Nanobody mutations against an EthD family reductase from Lachnospiraceae

The target is an EthD family reductase from Lachnospiraceae, a small protein of helices and strands; the sequence used may be one domain of a longer chain. The binder is a nanobody of 115 residues, changed one step at a time, with each variant compared against the best design so far. All structures and binding outcomes described here are computed predictions, not measurements, and would need experimental confirmation.

Target sequence: MVKLTVMYPYQEDFTFDFDYYINHHIVIHKADPNVLGIIVEKGCNAFRGGGTPGLVCAAHFFYESIGTLNESRTPEKGARQLADIPNFTNITPIDQISEIEFLNLQET

Starting nanobody: EVQLVESGGGLVQAGESLRLSCAASGSLTGVIQMGWYRQPPGKQREGVAAIWNDGDAYYAESVKGRFAISKANAKNTVYLQMNSLRPEDTAVYYCKVFTGRGLYWGQGTQVTVSS

This is the structural model for those sequences.
């Protein structure tokens, strides 16, 4: 199981429209049957040092494998996603693919 | 431990229907998404349909309008209604459940569609 993490680093004078992001930008991934799960987090504060968070937003997309991720995240789809960024933020994202080594979330 | 058991596969003619069922043995908690993957002969496993915990359902383009995913109110069973079956739908179909504790798979059920 792998995860794609898309991170929006804090910068001065940032803008970020979470309603647009959740309801318009990432909806294509919710509609993709290869996607197992999605987490969107809003940065609140740095835990140590206080003040501004390191990330304004982070989105996590879970996939069965690197193969299914690559089938879903084609260069053509990536280009459309990149072109949509100015509609919700002035931040340039960074990303990372990770293997999931451990997962245990409690019931709420 | 959660075990997923698929049923309802088999051999059918093109244009016919099948209904797959997947029942969980044990308690499913923290369910994020349930769904179906398939592995056609000589191909990689591909996502077919998914249903999120809020009830929203989504489909691969190749099955839209023909397949319908649903879940039982008890949240222990997911179904796939497969209508207007085609030979290219021939595959092993796997149930999946993603939770806060991990990804669970069924053992798979064979669906064969003859022309």
């Amino acid at each position: 199981m792998v995860k794609l993490t898309v991170m929006y680093p804090y910068q001065e004078d940032f803008t970020f429209d979470f309603d647009y992001y959740i309801n318009h930008h990432i909806v294509i991934h919710k509609a993709d049957p290869n996607v197992l799960g999605i987490i969107v987090e809003k940065g609140c504060n740095a835990f140590r040092g206080g003040g501004t968070p390191g990330l304004v937003c982070a989105a996590h997309f879970f996939y069965e494998s690197i193969g299914t991720l690559n089938e879903s995240r084609t260069p053509e789809k990536g280009a459309r996603q990149l072109a949509d960024i100015p509609n919700f933020t002035n931040i340039t994202p960074i990303d990372q693919i990770s293997e999931i080594e451990f997962l245990n979330l409690q019931e709420t | 431990e959660v075990q997923l058991v698929e049923s309802g596969g088999g051999l059918v003619q093109a244009g016919e229907s099948l209904r797959l069922s997947c029942a969980a043995s044990g308690s499913l908690t923290g369910v994020i998404q349930m769904g179906w993957y398939r592995q056609p002969p000589g191909k990689q496993r591909e996502g077919v349909a998914a249903i999120w915990n809020d009830g929203d359902a989504y489909y691969a383009e190749s099955v839209k309008g023909r397949f319908a995913i649903s879940k039982a109110n008890a949240k222990n069973t997911v179904y796939l209604q497969m209508n207007s079956l085609r030979p290219e739908d021939t595959a092993v179909y796997y149930c999946k459940v993603f939770t806060g504790r991990g990804l669970y798979w069924g053992q798979g059920t064979q669906v064969t569609v003859s022309s």

Residues are numbered sequentially along each chain, not by an antibody scheme. The site on the target centers on a strand carrying Leu36, Gly37 and Ile38, with Phe62 on another strand nearby. Around it lie the helix residues Lys30 and Ala31, the loop residues Met1, Pro33, Asn34, Val35 and Glu64, and the C-terminal stretch from Leu103 to Glu107. It is therefore a greasy patch with charged groups at its edges. In the starting model, all three CDRs of the nanobody and part of its framework touch this surface.

1. Step 1 combined Y58V and Y59M, neighboring mutations at the end of CDR2. The pair was favored by the calculation and became the running best. Binder Tyr58 had packed against target Lys30 and Ala31; Val58 packed against Ala31 and Pro33 instead. Residue 59 made only light contact with Ala31 and Pro33 before and after. A small aliphatic side chain plausibly suits these nonpolar neighbors, though the two mutations were not separated. Elsewhere, binder Arg45 lost its salt bridge with target Glu64, a loss the design evidently tolerated.

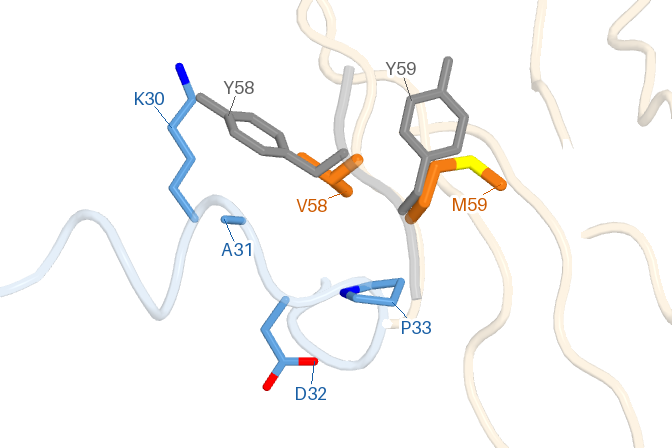
Close-up of Y58V and Y59M, with the old side chains in gray, the new ones in orange and target residues Lys30, Ala31, Asp32 and Pro33 in blue. Each close-up shows one of several predicted models, with close polar atoms joined by dashes; the text follows the consensus of the predictions, so the two can differ.

2. Step 2 introduced G100V and R101A together in CDR3. The modelled interface deteriorated badly, and the running best stayed as it was. The backbone hydrogen bond between binder residue 100 and target Leu105 survived, and Val100 even gained packing on Leu105. Ala101 kept only a light touch on target Leu103, where Arg101 had also brushed Asn104 and Gln106. Binder Lys96 lost its hydrogen bond to the backbone of Pro33, which may account for part of the decline.

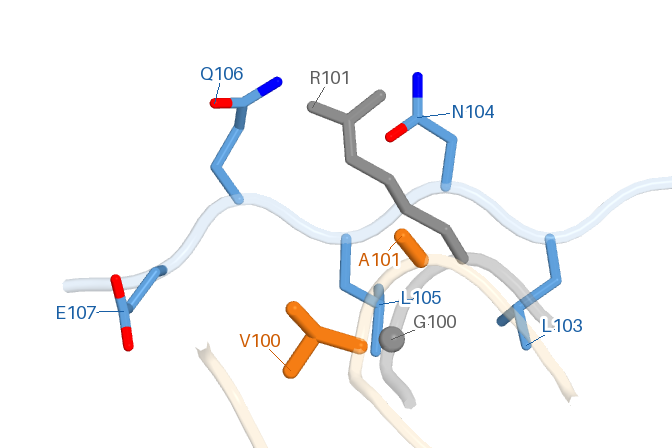
Close-up of G100V and R101A beside target residues Leu103, Asn104, Leu105, Gln106 and Glu107.

3. Step 3 placed T29S and Q33R in CDR1. The combination was predicted to be strongly deleterious and was not kept. In the running best, the Gln33 side chain hydrogen-bonded to the backbone of target Val35 and packed on Leu36, while Thr29 lightly touched Glu107. With the mutations in place, neither residue could be positioned reliably. A likely contributor is the long, charged arginine, a poor match for the nonpolar Leu36, but T29S was never tested apart from it.

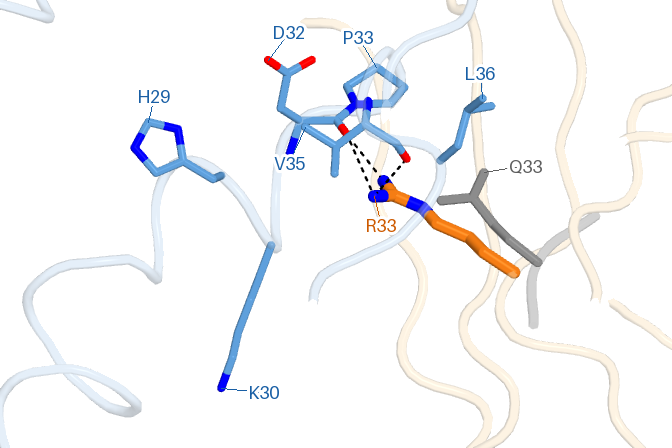
Close-up of Q33R beside target residues His29, Lys30, Asp32, Pro33, Val35 and Leu36.

4. Step 4 joined G30N in CDR1 with G100L in CDR3. It was expected to hurt binding considerably, so the running best did not change. The backbone of Gly30 had hydrogen-bonded to target Glu107; Asn30 packed on Glu107 but lost that bond. Leu100 kept the backbone hydrogen bond to target Leu105 and added packing there, while binder Leu103 lost its packing on Glu64. The lost contacts fit the result, although they do not show which mutation mattered more.

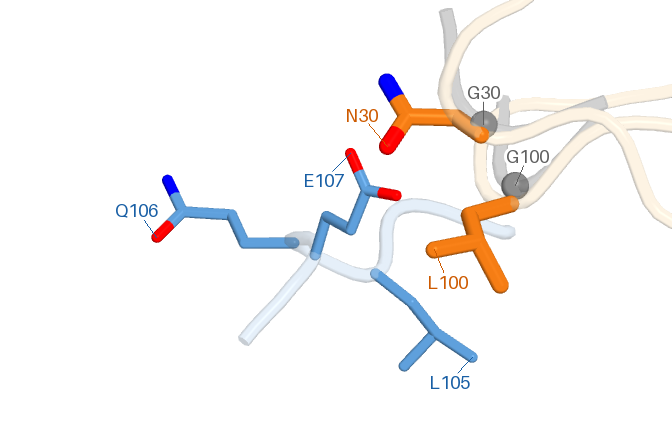
Close-up of G100L and G30N beside target residues Leu105, Gln106 and Glu107.

5. Step 5 brought together D54S in CDR2 and G100N in CDR3. The calculation disfavored the pair by a wide margin, and it was dropped. Asp54 had formed a salt bridge with target Lys30, whereas Ser54 made no steady contact with the target. Asp56 also lost its salt bridge with Lys30, and Trp52 lost both its packing on that lysine and its hydrogen bond to the lysine's backbone. Asn100, by contrast, gained packing and a side-chain hydrogen bond at target Leu105. The likeliest reason for the decline is that serine has no charge to pair with Lys30.

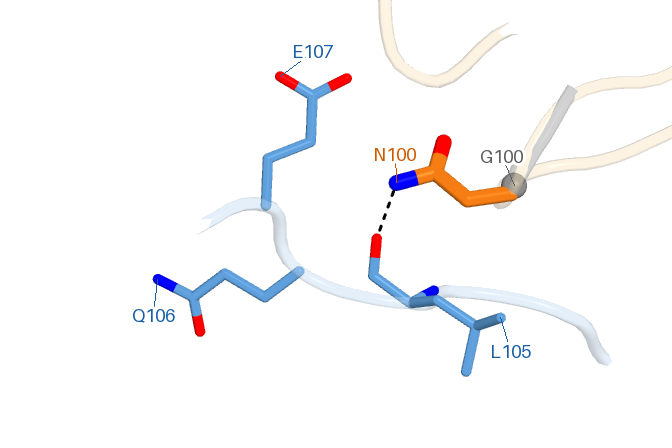
Close-up of G100N beside target residues Leu105, Gln106 and Glu107.

6. Step 6 coupled D56Q in CDR2 with G100L in CDR3. This variant was predicted to be deleterious, though less severely than the one before it, and the running best was retained. Asp56 had a salt bridge with target Lys30; the uncharged Gln56 only grazed it. Leu100 kept its backbone bond to Leu105 and packed on Leu105 and Glu107, and Arg101 gained a hydrogen bond to Gln106. Those additions did not rescue the design, which is consistent with the lost charge pair being costly.

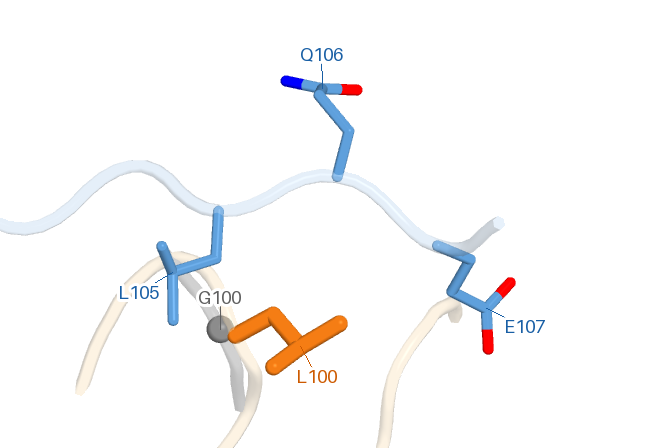
Close-up of G100L beside target residues Leu105, Gln106 and Glu107.

7. Step 7 put lysine at two positions, D56K in CDR2 and L103K in CDR3. The modelled interface deteriorated sharply, and neither mutation was carried forward. Asp56 had paired with target Lys30, and binder Leu103 had packed on Leu36 and Glu64. Neither new lysine settled into a dependable position. Reversing the charge at position 56 would set like charges against each other near Lys30, a plausible part of the problem, but the two effects cannot be told apart here.

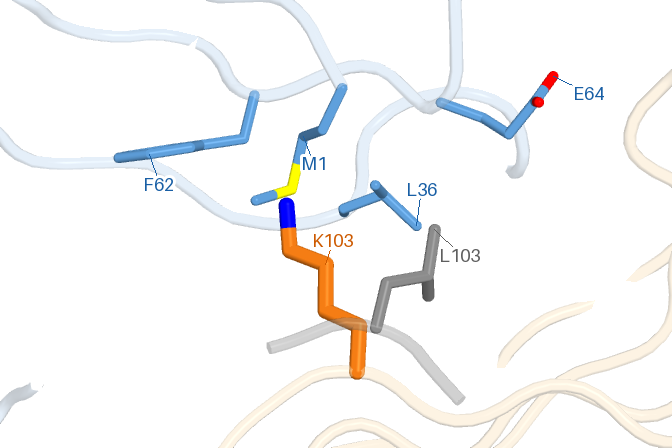
Close-up of L103K, laid onto the earlier design's pose, beside target residues Met1, Leu36, Phe62 and Glu64.

8. Step 8 changed two nonpolar CDR3 residues, F98M and L103F. Together they were expected to hurt binding greatly, and the running best stood. Phe98 had packed on target Met1, Leu36, Phe62 and Leu103, and binder Leu103 on Leu36 and Glu64. Neither replacement was placed with confidence. Both are still hydrophobic, so polarity does not explain the result; a mismatch of size or shape is more likely.

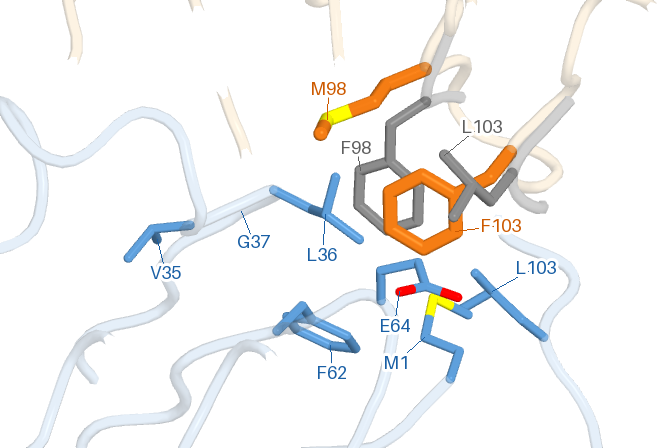
Close-up of F98M and L103F, laid onto the earlier design's pose, beside target residues Met1, Val35, Leu36, Gly37, Phe62, Glu64 and Leu103.

9. Step 9 made a single mutation, K96F, in CDR3. It was predicted to be beneficial and became part of the running best. The Lys96 side chain had hydrogen-bonded to the backbone of target Pro33 while packing on Leu36. Phe96 gave up the hydrogen bond and kept the packing on Leu36. An aromatic, uncharged side chain probably suits that leucine better than lysine does, enough to offset the lost bond.

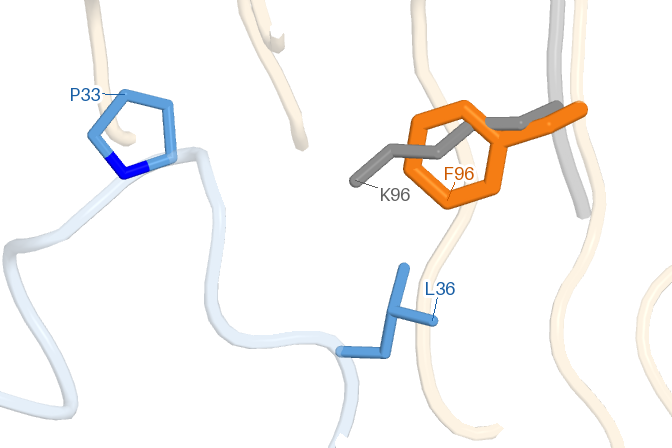
Close-up of K96F beside target residues Pro33 and Leu36.

10. Step 10 tested D54R in CDR2 with F98Y in CDR3. The calculation strongly disfavored the pair, leaving the running best unchanged. Asp54 had its salt bridge with target Lys30, and Phe98 packed on Met1, Leu36, Gly37, Phe62 and Leu103 of the target. Neither Arg54 nor Tyr98 could be modelled with confidence. Arginine facing Lys30 would bring repulsion in place of attraction, which may explain some of the loss.

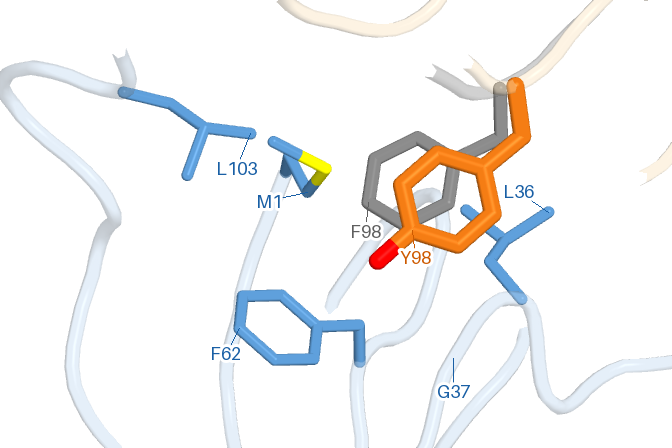
Close-up of F98Y, laid onto the earlier design's pose, beside target residues Met1, Leu36, Gly37, Phe62 and Leu103.

11. Step 11 paired W52E in CDR2 with F98L in CDR3. A large deterioration of the modelled interface followed, and the variant was set aside. Trp52 had packed on target Lys30, Val35, Leu36, Gly37 and Ile38, with a side-chain hydrogen bond to the backbone of Lys30; Phe98 covered its own nonpolar patch. Neither new residue had a reliable position. Glutamate is a poor substitute for tryptophan over a largely greasy surface, though F98L may have contributed as well.

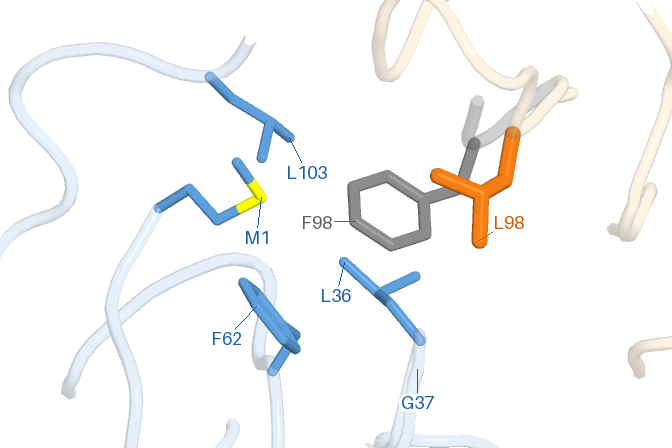
Close-up of F98L, laid onto the earlier design's pose, beside target residues Met1, Leu36, Gly37, Phe62 and Leu103.

12. Step 12 applied S27D and Q33T, both in CDR1. The pair was predicted to be beneficial and was added to the running best. Residue 27 had no steady contact with the target as serine or as aspartate. At position 33, the glutamine's hydrogen bond to the backbone of target Val35 and its packing on Leu36 gave way to a threonine hydrogen bond to the backbone of Leu36. A short, uncharged polar side chain seems adequate here, but the contacts do not fully explain the gain or separate the two mutations.

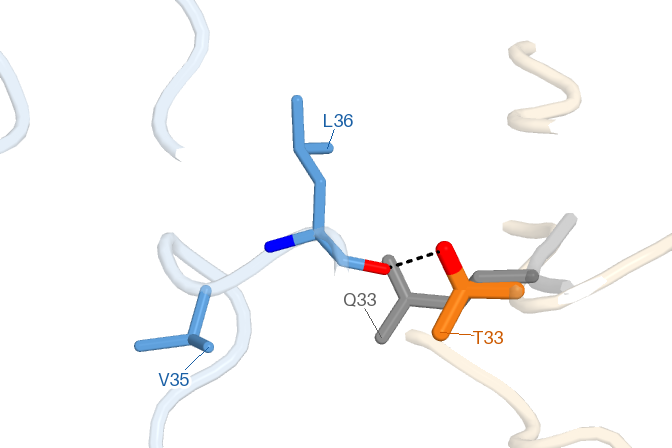
Close-up of Q33T beside target residues Val35 and Leu36.

13. Step 13 consisted of L103Q alone, in CDR3. It was predicted to be highly deleterious, and the running best was kept. Binder Leu103 had packed on target Leu36 and Glu64, whereas Gln103 had no dependable position. With nothing else changed, the effect belongs to this position. The probable reason is that a polar amide replaced a greasy side chain next to Leu36.

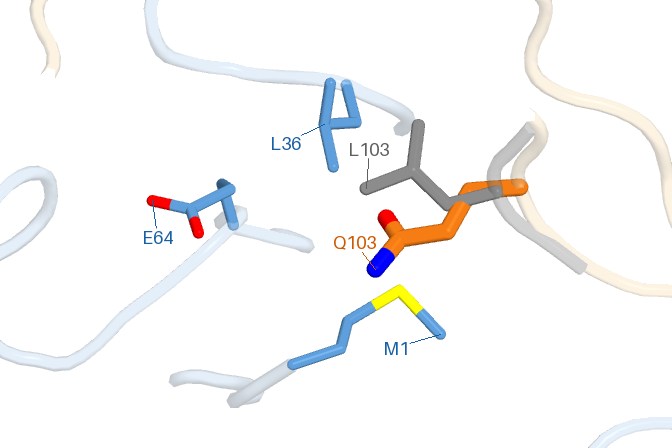
Close-up of L103Q, laid onto the earlier design's pose, beside target residues Met1, Leu36 and Glu64.

14. Step 14 tried F98Y by itself in CDR3. The modelled interface worsened markedly, so Phe98 remained. That residue had packed on target Met1, Leu36, Gly37, Phe62 and Leu103; Tyr98 could not be placed with confidence. Tyrosine is also aromatic and differs only by a hydroxyl group, so the added polarity or bulk is the likely difficulty in such nonpolar surroundings.

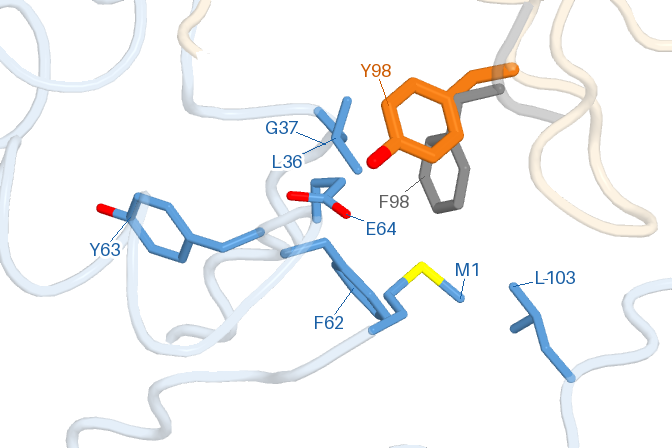
Close-up of F98Y, laid onto the earlier design's pose, beside target residues Met1, Leu36, Gly37, Phe62, Tyr63, Glu64 and Leu103.

15. Step 15 was the single mutation I32L in CDR1. It was disfavored by the calculation, by a clear but not extreme margin, and was not adopted. Ile32 had lightly touched target Leu36 and Gly37, and Leu32 had no steady contact. Both side chains are similarly greasy, so the difference presumably lies in shape, but such slight contacts only partly explain the result.

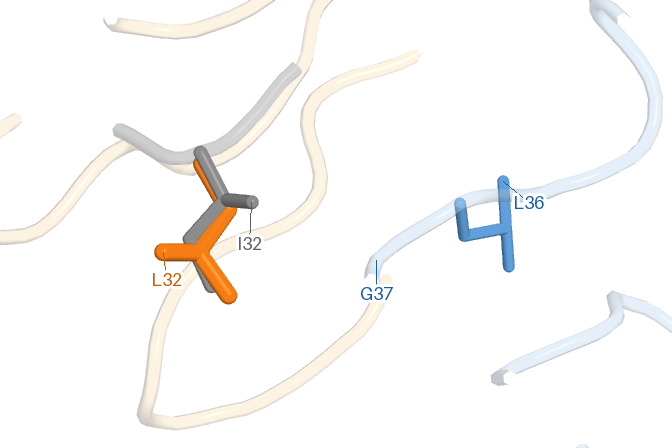
Close-up of I32L beside target residues Leu36 and Gly37.

16. Step 16 linked I32F in CDR1 with L103I in CDR3. The two were expected to hurt binding severely, and the running best was unaffected. Phe32 exchanged the light touch on target Leu36 and Gly37 for packing on Leu105. Ile103 still packed on Leu36 but lost contact with Glu64. These shifts look modest beside the size of the predicted penalty, so the contacts do not fully account for it.

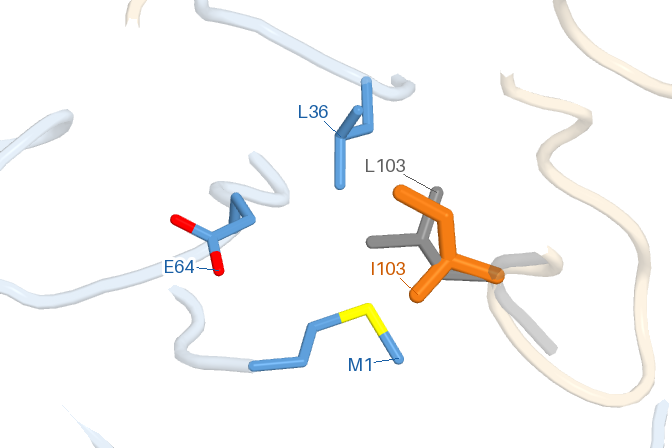
Close-up of L103I beside target residues Met1, Leu36 and Glu64.

17. Step 17 set G100L beside R101Y in CDR3. The pair was strongly disfavored by the calculation and was not carried forward. Leu100 held the backbone hydrogen bond to target Leu105 and packed on Leu105 and Glu107. Tyr101 packed on Asn104, where Arg101 had only brushed Leu103, Asn104 and Leu105. Contact was gained, yet the prediction worsened, and the modelled contacts offer no explanation.

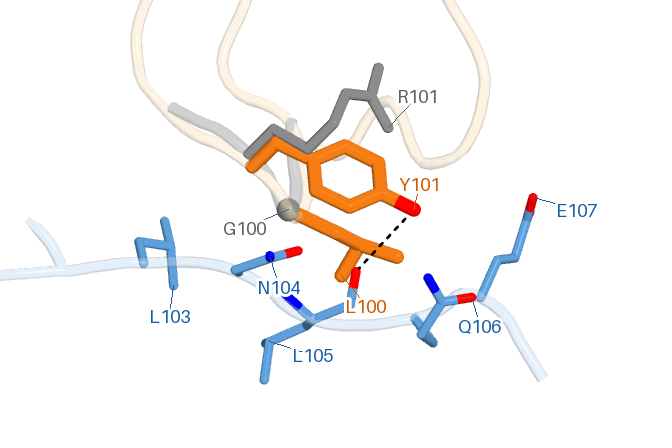
Close-up of G100L and R101Y beside target residues Leu103, Asn104, Leu105, Gln106 and Glu107.

The overall best was therefore the design from step 12, carrying S27D, Q33T, Y58V, Y59M and K96F. It was predicted to be far better than the starting nanobody, with a confidently modelled interface; whether it binds in reality is unknown.

Final nanobody: EVQLVESGGGLVQAGESLRLSCAASGDLTGVITMGWYRQPPGKQREGVAAIWNDGDAVMAESVKGRFAISKANAKNTVYLQMNSLRPEDTAVYYCFVFTGRGLYWGQGTQVTVSS

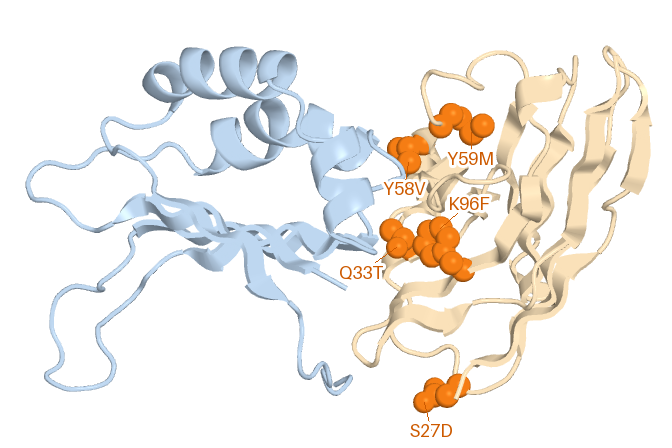
The whole final complex, with the target in pale blue, the binder in pale orange and the side chains that differ from the start as orange spheres.

What this target wants, according to the predictions, is first a nonpolar CDR3 surface over Leu36 and its neighbors. Binder position 98 should be phenylalanine: tyrosine alone was strongly disfavored, and methionine and leucine fared no better in combinations. Position 103 favors leucine: glutamine alone was strongly disfavored, as were the combinations containing lysine, phenylalanine or isoleucine. Phenylalanine at position 96 was favored over lysine on its own.

Second, Lys30 calls for negative charge. Asp54 and Asp56 both pair with it in the final model, and every design that replaced either one was disfavored, though always alongside another mutation. Trp52 spans the lysine and the adjoining greasy strand, and is best kept, with the caution that its only replacement came with F98L. Nearby, small Val58 suits Ala31 and Pro33, as part of a favored pair.

Third, position 33 appears to want a short, uncharged polar residue such as threonine, and position 32 favors isoleucine over leucine. Glycine is the safer choice at position 100: its backbone bond to Leu105 survived every substitution, yet every design with a larger residue there was disfavored, always with a second mutation present. Gly30, whose backbone bonds to Glu107, deserves similar caution.

The things to avoid are positive charge facing Lys30, polar groups in the nonpolar CDR3 contacts, and the assumption that more contact means a better design. One open question is framework Glu46, which sits close to target Glu71 with the same charge and was never varied.